User: The target is an HTH asnC-type domain-containing protein from Pseudomonadota: MPSLDRYDRQLLRLLQQDASQSVKQLAEAVNLSTTPCWKRLKRLADEGYIRARVALLDPEKLGLGLSVFVQVKTQRHNNAWLEDFARKVMSFEEVVEFYRMSGEWDYMLRVVVRDIAAYDAFYKRLIASVDGLSDISSNFAMEQIKNTTALPIDY
The starting binder is a nanobody: QVQLQESGGGLVQAGGSLRLSCAASGSLSGFEFLGWYRQAPGKQRELVAAIASNGALYYANSVKGRFTISRDNAANTVYLQMNSLKPEDTAVYYCNVLERLSRIEQDNYWGQGTQVTVSS

In silico complex, binder last:
């Protein structure tokens, strides 16, 4: 499975906290010279451990502070319906997470919007796009206590 | 179909208090989210305080400890008690209700807004 050594793991941990550091800074932090550090970073990217380099934005400052966790129940479970439903949901920019669930609810979406009117507009577009839904639950995130992209990498 | 009417806005000196009311024309028994929003000139509308159907409360960081949202089920009315008002609280305040109509259908309703002006 992963062929990561201690240096690889330390580099990945540092990158999850701040990916703007230079190769020189990263090398110093892990006690490597610049060339071996650069080679490790290139290998980690080439092997797909680093999926992307992106900025993390503050949703409240952008007026996108309302998160709604939407659970969906369907009576239709054939593959054609599932593929069509997934394709339609993936087309909504408001949907930032989309999961097929175990248990009574079939899917969970995290929807990010400006306000309740925007959520309701999204909701109406969703139900107009897809038939076969039997129930939808809207669960508003009243407080975001923790939200991180950092994976718990063993050092 | 529910109509919402805000009242209680006005001019107040900094440090003062106001109580906003939002009266609904009918039952709010199906509500999922009751919220107070404000919009200052040149700014985007922001959620200030809310009550979810399970009783969970939300307050924006800028108003925590100063504002209190509550409701009176018998009167179909939602309140916003605003204490220790600051000039930055100057805005038009709106109430909004998201209501569940069926397992699939929902709708939301806005009031017309009430002006709050806080002088220094």
């Amino acid at each position: 499975m992963p062929s990561l050594d201690r240096y690889d793991r330390q580099l990945l941990r540092l990158l999850q906290q701040d990916a703007s550091q230079s190769v020189k800074q990263l090398a110093e932090a892990v006690n490597l010279s610049t060339t071996p550090c650069w080679k490790r970073l290139k290998r980690l990217a080439d092997e797909g451990y680093i999926r992307a380099r992106v900025a993390l934005l503050d949703p409240e400052k952008l007026g996108l502070g309302l998160s709604v966790f939407v659970q969906v129940k369907t009576q239709r479970h054939n593959n054609a319906w599932l593929e069509d439903f997934a394709r339609k949901v993936m087309s909504f920019e408001e949907v930032v997470e989309f999961y097929r669930m175990s248990g009574e609810w079939d899917y969970m979406l995290r929807v990010v919007v400006r306000d309740i009117a925007a959520y309701d507009a999204f909701y109406k577009r969703l139900i107009a796009s897809v038939d076969g839904l039997s129930d939808i639950s809207s669960n508003f995130a009243m407080e975001q206590i923790k939200n991180t992209t950092a994976l718990p990498i063993d050092y | 179909q529910v109509q919402l009417q805000e009242s209680g806005g006005g001019l107040v000196q900094a440090g003062g208090s106001l109580r906003l009311s939002c009266a609904a024309s009918g039952s709010l028994s199906g509500f999922e989210f009751l919220g107070w929003y404000r919009q200052a000139p040149g700014k985007q509308r922001e959620l200030v305080a809310a009550i979810a159907s399970n009783g969970a409360l939300y307050y924006a960081n800028s108003v925590k400890g100063r504002f209190t949202i509550s409701r009176d089920n018998a009167a179909n009315t939602v309140y916003l008690q605003m204490n220790s008002l600051k000039p930055e609280d100057t805005a038009v305040y709106y109430c909004n209700v998201l209501e569940r109509l069926s397992r699939i259908e929902q709708d939301n309703y806005w009031g017309q807004g009430t002006q709050v002006t806080v002088s220094s």
Where does the nanobody sit on the target?

Model: In the modelled complex, it covers a target helix running from Ile116 to Ile127, a strand from Ser134 to Phe140, and nearby loop residues such as Asp115 and Met142. Most of the contact comes from the nanobody's CDR3. Its Leu98 lies against target Ile116, Tyr119 and Phe140, while its Ile104 reaches target Ile127, Leu133 and Ile136. Binder Arg103 pairs with target Asp135, and binder Asp107 with target Lys124. From CDR1, Phe33 covers target Ile116, Phe140 and Met142; from CDR2, Ala52 and Tyr58 meet Met142.

User: Has any of this been measured?

Model: No. The structures are computed, and each change in binding is a model's prediction, not an observation. Whether any of these designs really binds is unknown.

User: Take the first design, with two CDR3 mutations, Ile104 to Leu and Asn108 to Leu. Ile104 sits among Ile127, Leu133 and Ile136 of the target, and Asn108 hydrogen-bonds to target Asp120. How does it do?

Model: It scores above the start and becomes the current lead, carrying both mutations. Leu104 keeps its backbone hydrogen bond to target Tyr123 and most of its packing, though not that on Ile127. Leu108 gives up the hydrogen bond to Asp120 but still covers Ile116 and Ala117. A likely reason is that a nonpolar side chain of this size suits that patch, but the two mutations aren't tested apart.

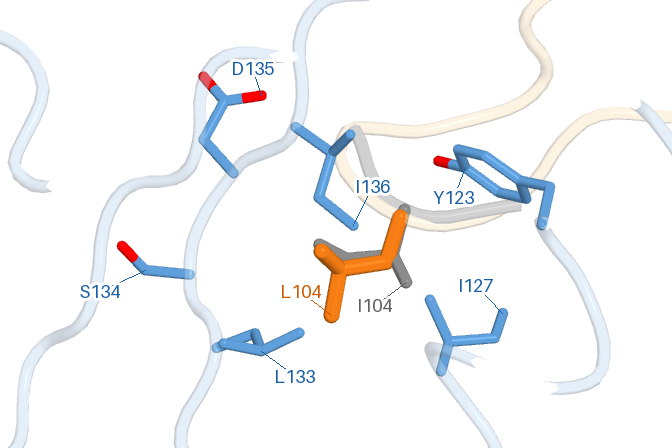
Ile104 to Leu, with the old side chain in gray, the new one in orange, and target residues Tyr123, Ile127, Leu133, Ser134, Asp135 and Ile136 in blue. The close-ups each come from a single predicted structure, whose polar contacts are dashed; the text follows the consensus of the predictions, so the two can differ.

User: Onto that lead go Tyr58 to Gly in CDR2, where Tyr58 only grazes target Met142, and Gln106 to His in CDR3, where Gln106 rests on target Tyr123. Does the pair help?

Model: Yes, this design outperforms the current lead in silico and replaces it, so Gly58 and His106 join Leu104 and Leu108. His106 now touches target Tyr119 as well as Tyr123, perhaps because its aromatic ring suits two tyrosines. Gly58 still only grazes Met142. Elsewhere, binder Lys64 gains a salt bridge with target Glu143. The gain belongs to the pair.

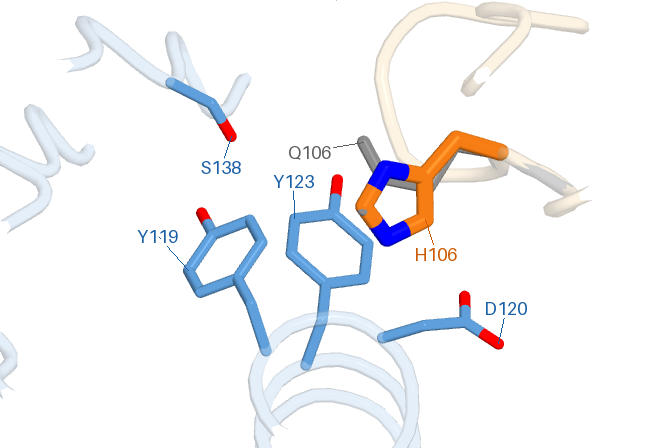
Gln106 to His, shown with target residues Tyr119, Asp120, Tyr123 and Ser138.

User: What about Glu32 to Asp in CDR1, near target Ser138 and Phe140, together with Ala50 to Leu in CDR2, near Met142?

Model: That design scores below the current lead, which stays. Asp32 makes the same faint contacts as Glu32, and Leu50 gains real packing on Met142. Meanwhile, binder Arg100 trades its salt bridge with target Asp135 for a hydrogen bond to Tyr123. Losing that charge pairing may contribute, but neither mutation can be singled out.

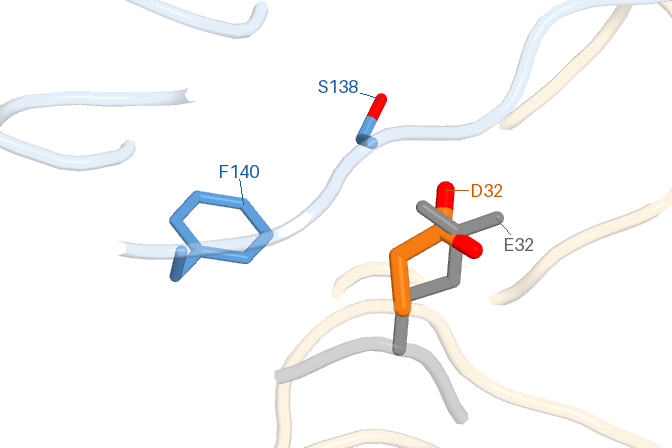
Glu32 to Asp in CDR1, shown with target residues Ser138 and Phe140.

User: Next, Gly58 to Ile in CDR2 comes with Leu108 to Phe in CDR3. Both new side chains are bulkier, one near Met142 and the other over Ile116 and Ala117. What happens?

Model: The design falls far below the current lead in silico. Ile58 packs on Met142, and Phe108 touches the same three target residues as Leu108: Ile116, Ala117 and Asp120. However, binder Ala52 loses Met142 and binder Trp110 loses Ile116. The added bulk may be displacing these neighbors. Gly58 and Leu108 stay.

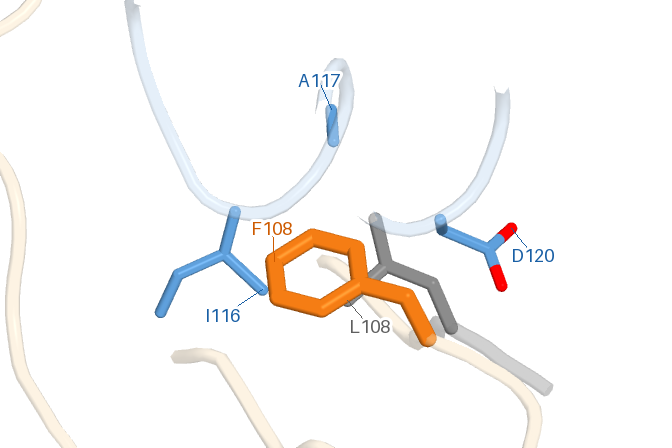
Leu108 to Phe in CDR3, shown with target residues Ile116, Ala117 and Asp120.

User: Consider Asn96 to His and Arg103 to Lys, both in CDR3. Asn96 only brushes target Ile116, while Arg103 lies on Asp135 and shares a backbone-to-backbone hydrogen bond with Ile136.

Model: It scores level with the current lead, so nothing is carried forward. His96 makes fuller contact with Ile116. Lys103 stays on Asp135 but loses the backbone bond to Ile136. Lysine keeps arginine's positive charge, which may be why the change is tolerated beside an aspartate.

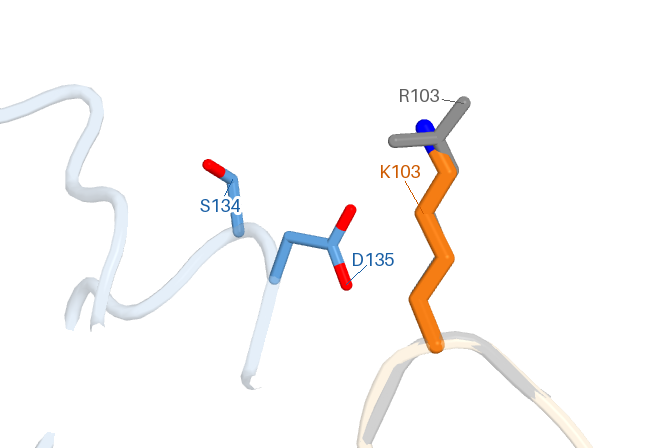
Arg103 to Lys, shown with target residues Ser134 and Asp135.

User: Now the same Arg103 to Lys is paired with Ala52 to Phe in CDR2, where Ala52 rests on Met142. Is the result similar?

Model: No, this one underperforms the current lead in silico. Phe52 reaches both Phe140 and Met142, yet binder Leu98 loses its contact with Phe140 and Lys64 loses its salt bridge with Glu143. Since Lys103 also appears in a design that scores level, the large Phe52 is the likelier problem, though it isn't tested alone.

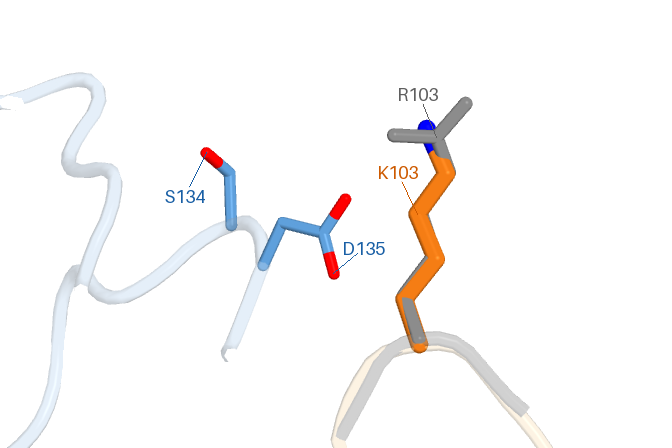
Arg103 to Lys in the design that also changes Ala52, shown with target residues Ser134 and Asp135.

User: Suppose Phe33 in CDR1, which covers Ile116 and Phe140, becomes Val, and Ala52 becomes Ile.

Model: The score drops far below that of the current lead. Val33 and Ile52 touch the same target residues as before, so the direct contacts don't explain the fall. The losses lie elsewhere: binder Tyr37 leaves Asp115, Gln44 loses its hydrogen bond to Arg114, and Lys64 loses Glu143. One side chain too small and another too large may together shift the fit.

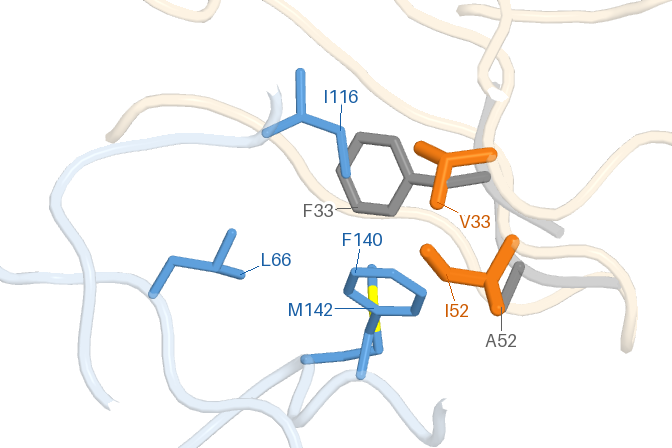
Phe33 to Val and Ala52 to Ile, shown with target residues Leu66, Ile116, Phe140 and Met142.

User: And Glu32 to Lys in CDR1 with Leu98 to Ile in CDR3? Leu98 lies against Ile116, Tyr119 and Phe140.

Model: This design scores far below the current lead. Ile98 keeps Ile116 and Phe140 but loses Tyr119. Lys32 makes only passing contact around Ser138, and binder Asp107 loses its salt bridge with target Lys124. The poorer cover of Tyr119 may matter, but the charge reversal at 32 comes with it, so the blame stays shared.

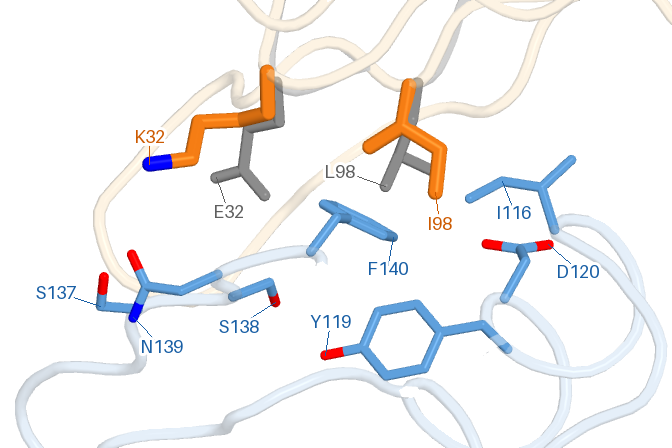
Leu98 to Ile and Glu32 to Lys, shown with target residues Ile116, Tyr119, Asp120, Ser137, Ser138, Asn139 and Phe140.

User: What if Ala52 to Phe is combined with His106 back to Gln?

Model: The pair underperforms by a wide margin in silico, and the lead is unchanged. Phe52 again covers Phe140 and Met142, while Gln106 keeps Tyr123 but loses Tyr119. The salt bridges from Lys64 to Glu143 and from Arg100 to Asp135 both disappear. Losing the aromatic ring beside Tyr119 may add to the trouble with Phe52.

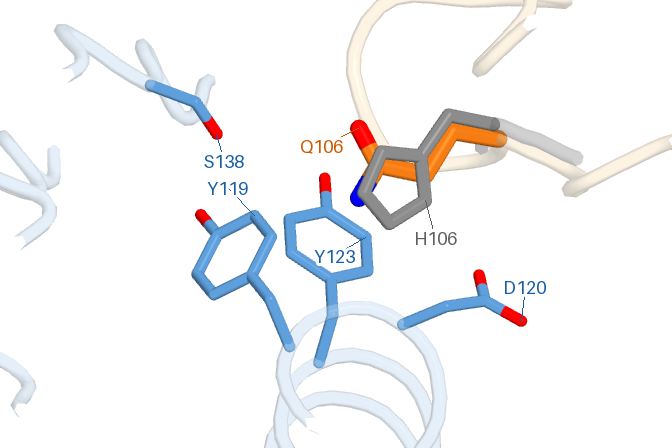
His106 to Gln, shown with target residues Tyr119, Asp120, Tyr123 and Ser138.

User: Two CDR3 arginines change next: Arg100 to Lys, at the salt bridge with Asp135, and Arg103 to Tyr, beside the same aspartate.

Model: It matches the current lead without beating it, so both arginines stay. Lys100 keeps the salt bridge and adds a side-chain hydrogen bond to the backbone of Ile136. Tyr103 still packs on Asp135 but loses the backbone bond to Ile136. The positive charge kept at 100 probably helps the pair hold level.

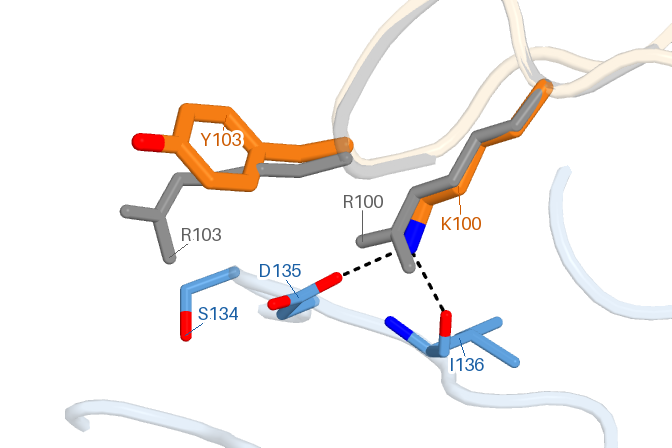
Arg103 to Tyr and Arg100 to Lys, shown with target residues Ser134, Asp135 and Ile136.

User: How about Phe33 to Asp in CDR1 with Gly58 to Thr in CDR2?

Model: That scores far below the current lead. Asp33 loses Ile116 and only skims Phe140, whereas Thr58 gains packing on Met142. Binder Tyr37 also loses Asp115 and its hydrogen bond to the backbone of Ile116. A charged aspartate is a poor match for the nonpolar surface that Phe33 covers, which probably contributes.

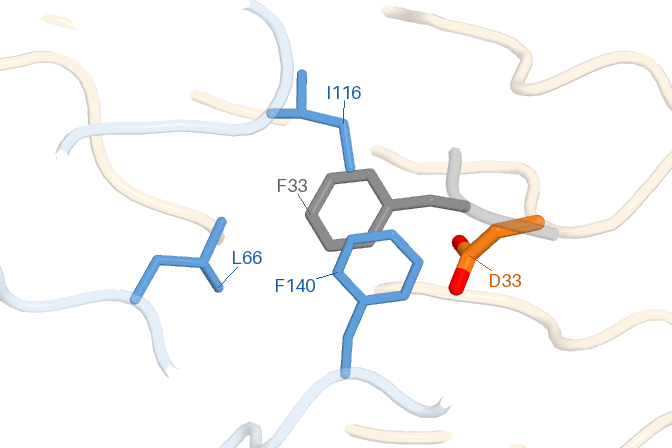
Phe33 to Asp, shown with target residues Leu66, Ile116 and Phe140.

User: Arg100 to Lys returns, this time with Asn96 to Met near Ile116.

Model: Again the score is about the same as the current lead's, and the lead stays. Met96 touches Ile116 as lightly as Asn96 does. Lys100 again holds Asp135 and bonds to the backbone of Ile136, consistent with a need for positive charge there.

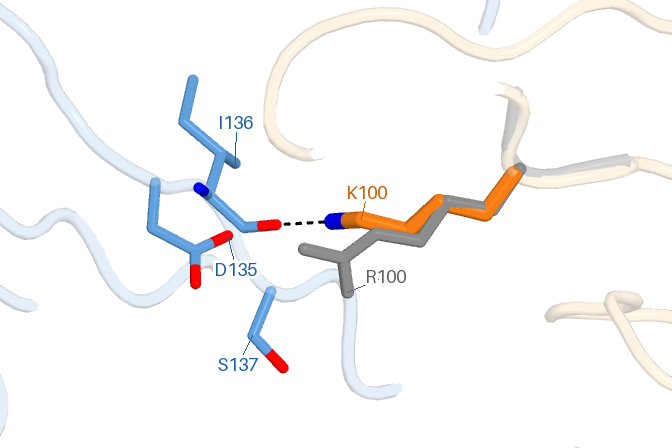
Arg100 to Lys in the design that also changes Asn96, shown with target residues Asp135, Ile136 and Ser137.

User: Then Glu105 to Tyr, at the edge near target Tyr123, with Leu108 to Tyr over Ile116 and Ala117?

Model: This design scores below the current lead. Tyr108 meets the same target residues as Leu108, and Tyr105 makes only faint contact with Tyr123 and Ile127. Binder Trp110 loses Ile116, as it does with Phe108. A large ring at 108 may crowd that neighbor, although Tyr105 could share the cost.

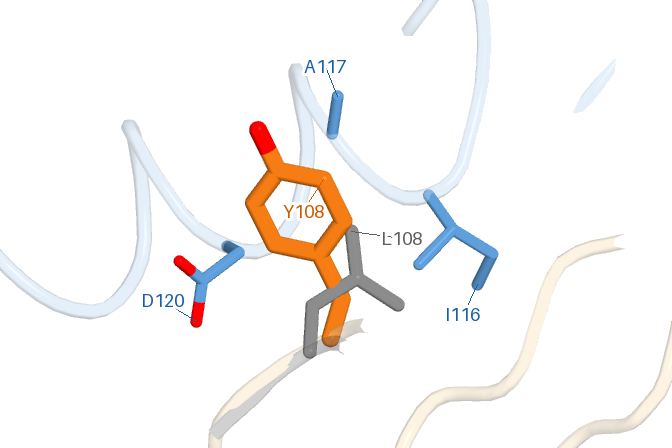
Leu108 to Tyr, shown with target residues Ile116, Ala117 and Asp120.

User: What do Arg103 to Gln and Leu104 to His do, side by side in CDR3?

Model: They underperform the current lead in silico. Gln103 stays on Asp135 and gains a side-chain bond to the backbone of Ser134. His104 keeps the backbone bond to Tyr123 and adds a side-chain bond to the backbone of Leu133, but loses its packing on Ile127, Asp135 and Ile136. Polar histidine probably suits this largely nonpolar pocket less well than leucine.

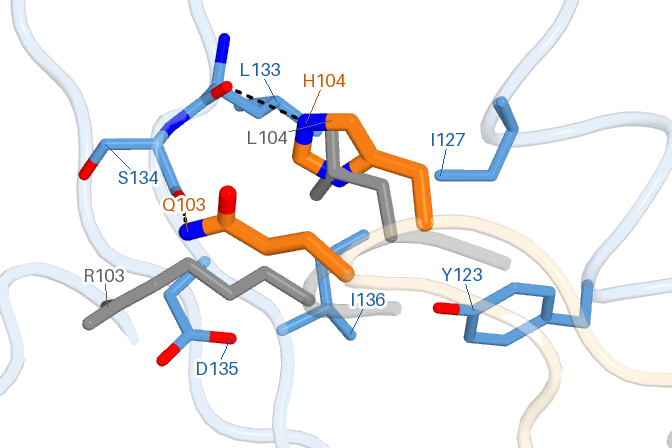
Leu104 to His and Arg103 to Gln, shown with target residues Tyr123, Ile127, Leu133, Ser134, Asp135 and Ile136.

User: In CDR2, Ile51 to Tyr and Ala52 to Glu put larger, more polar groups near Met142. Does the target accept them?

Model: Not in the model: the design scores far below the current lead. Glu52 gains a side-chain hydrogen bond to the backbone of Phe140, but Tyr51 makes no lasting contact. Tyr37 loses Asp115 and Ile116, and Arg103 loses its backbone bond to Ile136. A charged group beside nonpolar Met142 and Phe140 may be costly.

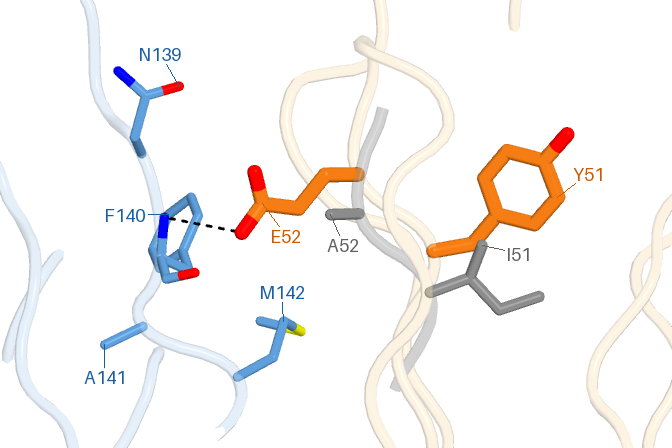
Ala52 to Glu and Ile51 to Tyr, shown with target residues Asn139, Phe140, Ala141 and Met142.

User: Glu32 to Asp comes back, now with Leu98 to Gly.

Model: The score is far below the current lead's. The model gives no pose reliable enough to read contacts from. Glycine has no side chain to cover Ile116, Tyr119 and Phe140 as Leu98 does, so a lost anchor is a reasonable inference.

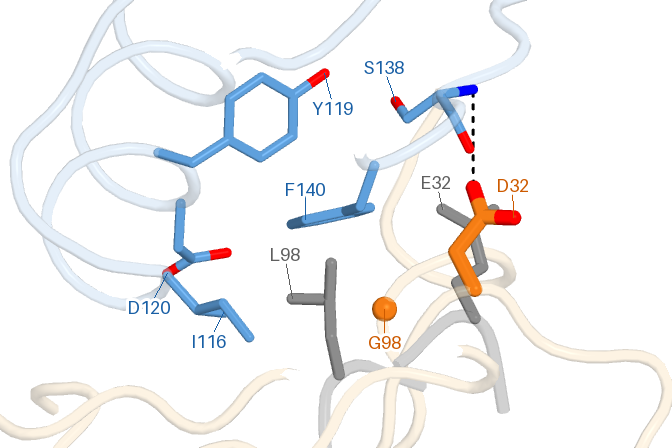
Glu32 to Asp and Leu98 to Gly, shown with target residues Ile116, Tyr119, Asp120, Ser138 and Phe140.

User: And Leu57 to Thr in CDR2, near Met142, with Leu104 to Met in the CDR3 pocket?

Model: It also underperforms the current lead by a large margin in silico. Here too the predicted pose is unreliable, so the contacts can't explain the drop. Methionine is nonpolar like leucine, and the result doesn't show which mutation does the harm.

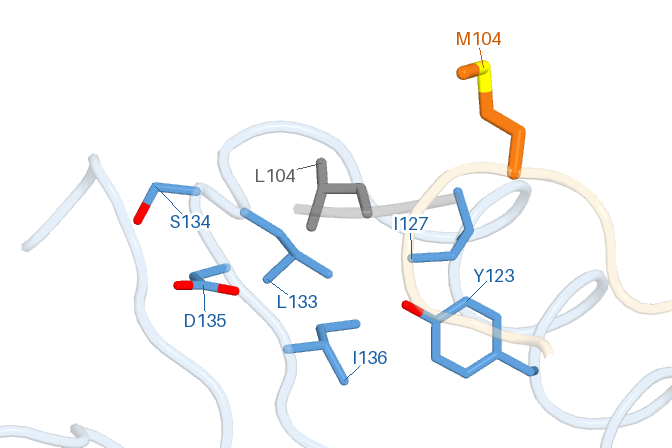
Leu104 to Met, laid onto the earlier design's pose, with target residues Tyr123, Ile127, Leu133, Ser134, Asp135 and Ile136.

User: What about Arg103 to Ser with Leu108 to Phe?

Model: This design scores far below the current lead, which stays. Ser103 still touches Asp135, and Phe108 keeps Leu108's contacts, but Trp110 loses Ile116 and Asp107 loses its salt bridge with Lys124. Phe108 now appears in two designs that fall far behind, so its bulk is a plausible cause, with the loss of charge at 103 a possible second.

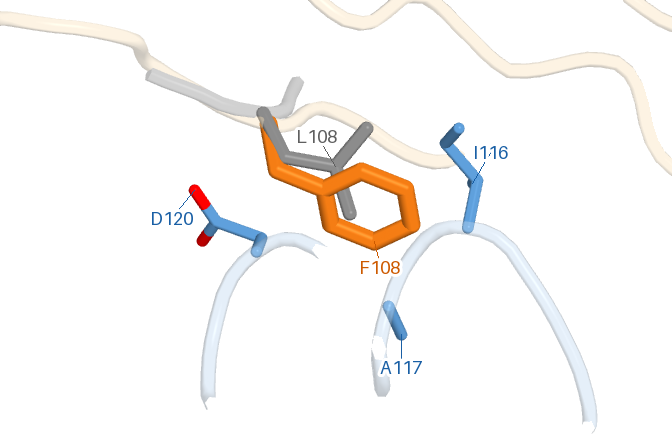
Leu108 to Phe in the design that also changes Arg103, shown with target residues Ile116, Ala117 and Asp120.

User: So which design is best overall?

Model: The second one, with Leu104, Leu108, Gly58 and His106. It scores above the start, and its interface is modelled with confidence. Its sequence is: QVQLQESGGGLVQAGGSLRLSCAASGSLSGFEFLGWYRQAPGKQRELVAAIASNGALGYANSVKGRFTISRDNAANTVYLQMNSLKPEDTAVYYCNVLERLSRLEHDLYWGQGTQVTVSS

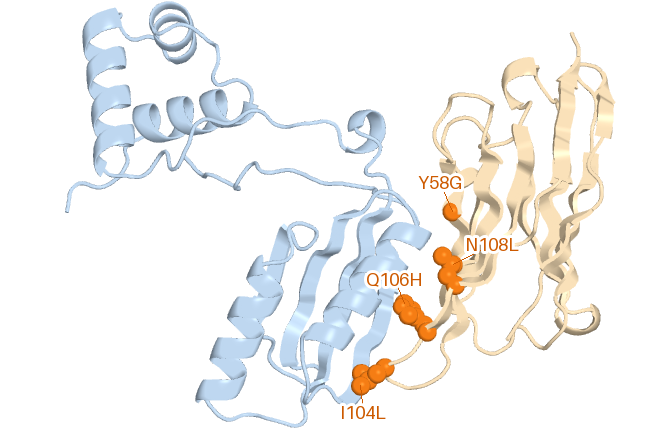
The whole final complex, with the target in pale blue, the nanobody in pale orange, and the side chains that differ from the start as orange spheres.

User: What, then, does this target want from a binder?

Model: The predictions favor a nonpolar core with charges around it. At 98 and 104 they favor leucine: Ile98, Gly98, His104 and Met104 all sit in designs that score lower, each with a partner mutation. At 108, leucine looks better than asparagine, phenylalanine or tyrosine, so nonpolar character seems to help only at moderate size. Phe33 looks worth keeping over Ile116 and Phe140, since the designs with Val33 or Asp33 fall far behind.

Near Met142, small residues are favored. Phe, Ile and Glu at 52 all appear in lower-scoring designs, as do Ile and Thr at 58, even where they add contacts. His106 suits Tyr119 and Tyr123, though its benefit is never isolated.

Around the core, a positive charge at 100 suits Asp135, and lysine serves about as well as arginine. Position 103 is more forgiving, with Lys and Tyr both found in designs that score level, and 96 accepts His or Met. Binder Asp107 facing Lys124 and Lys64 facing Glu143 are pairings worth preserving, though neither residue is itself mutated. The main things to avoid are bulk at 52, 58 and 108, and polar or shortened side chains in the core. Because every mutation is tested in a pair, these remain leanings, not proofs.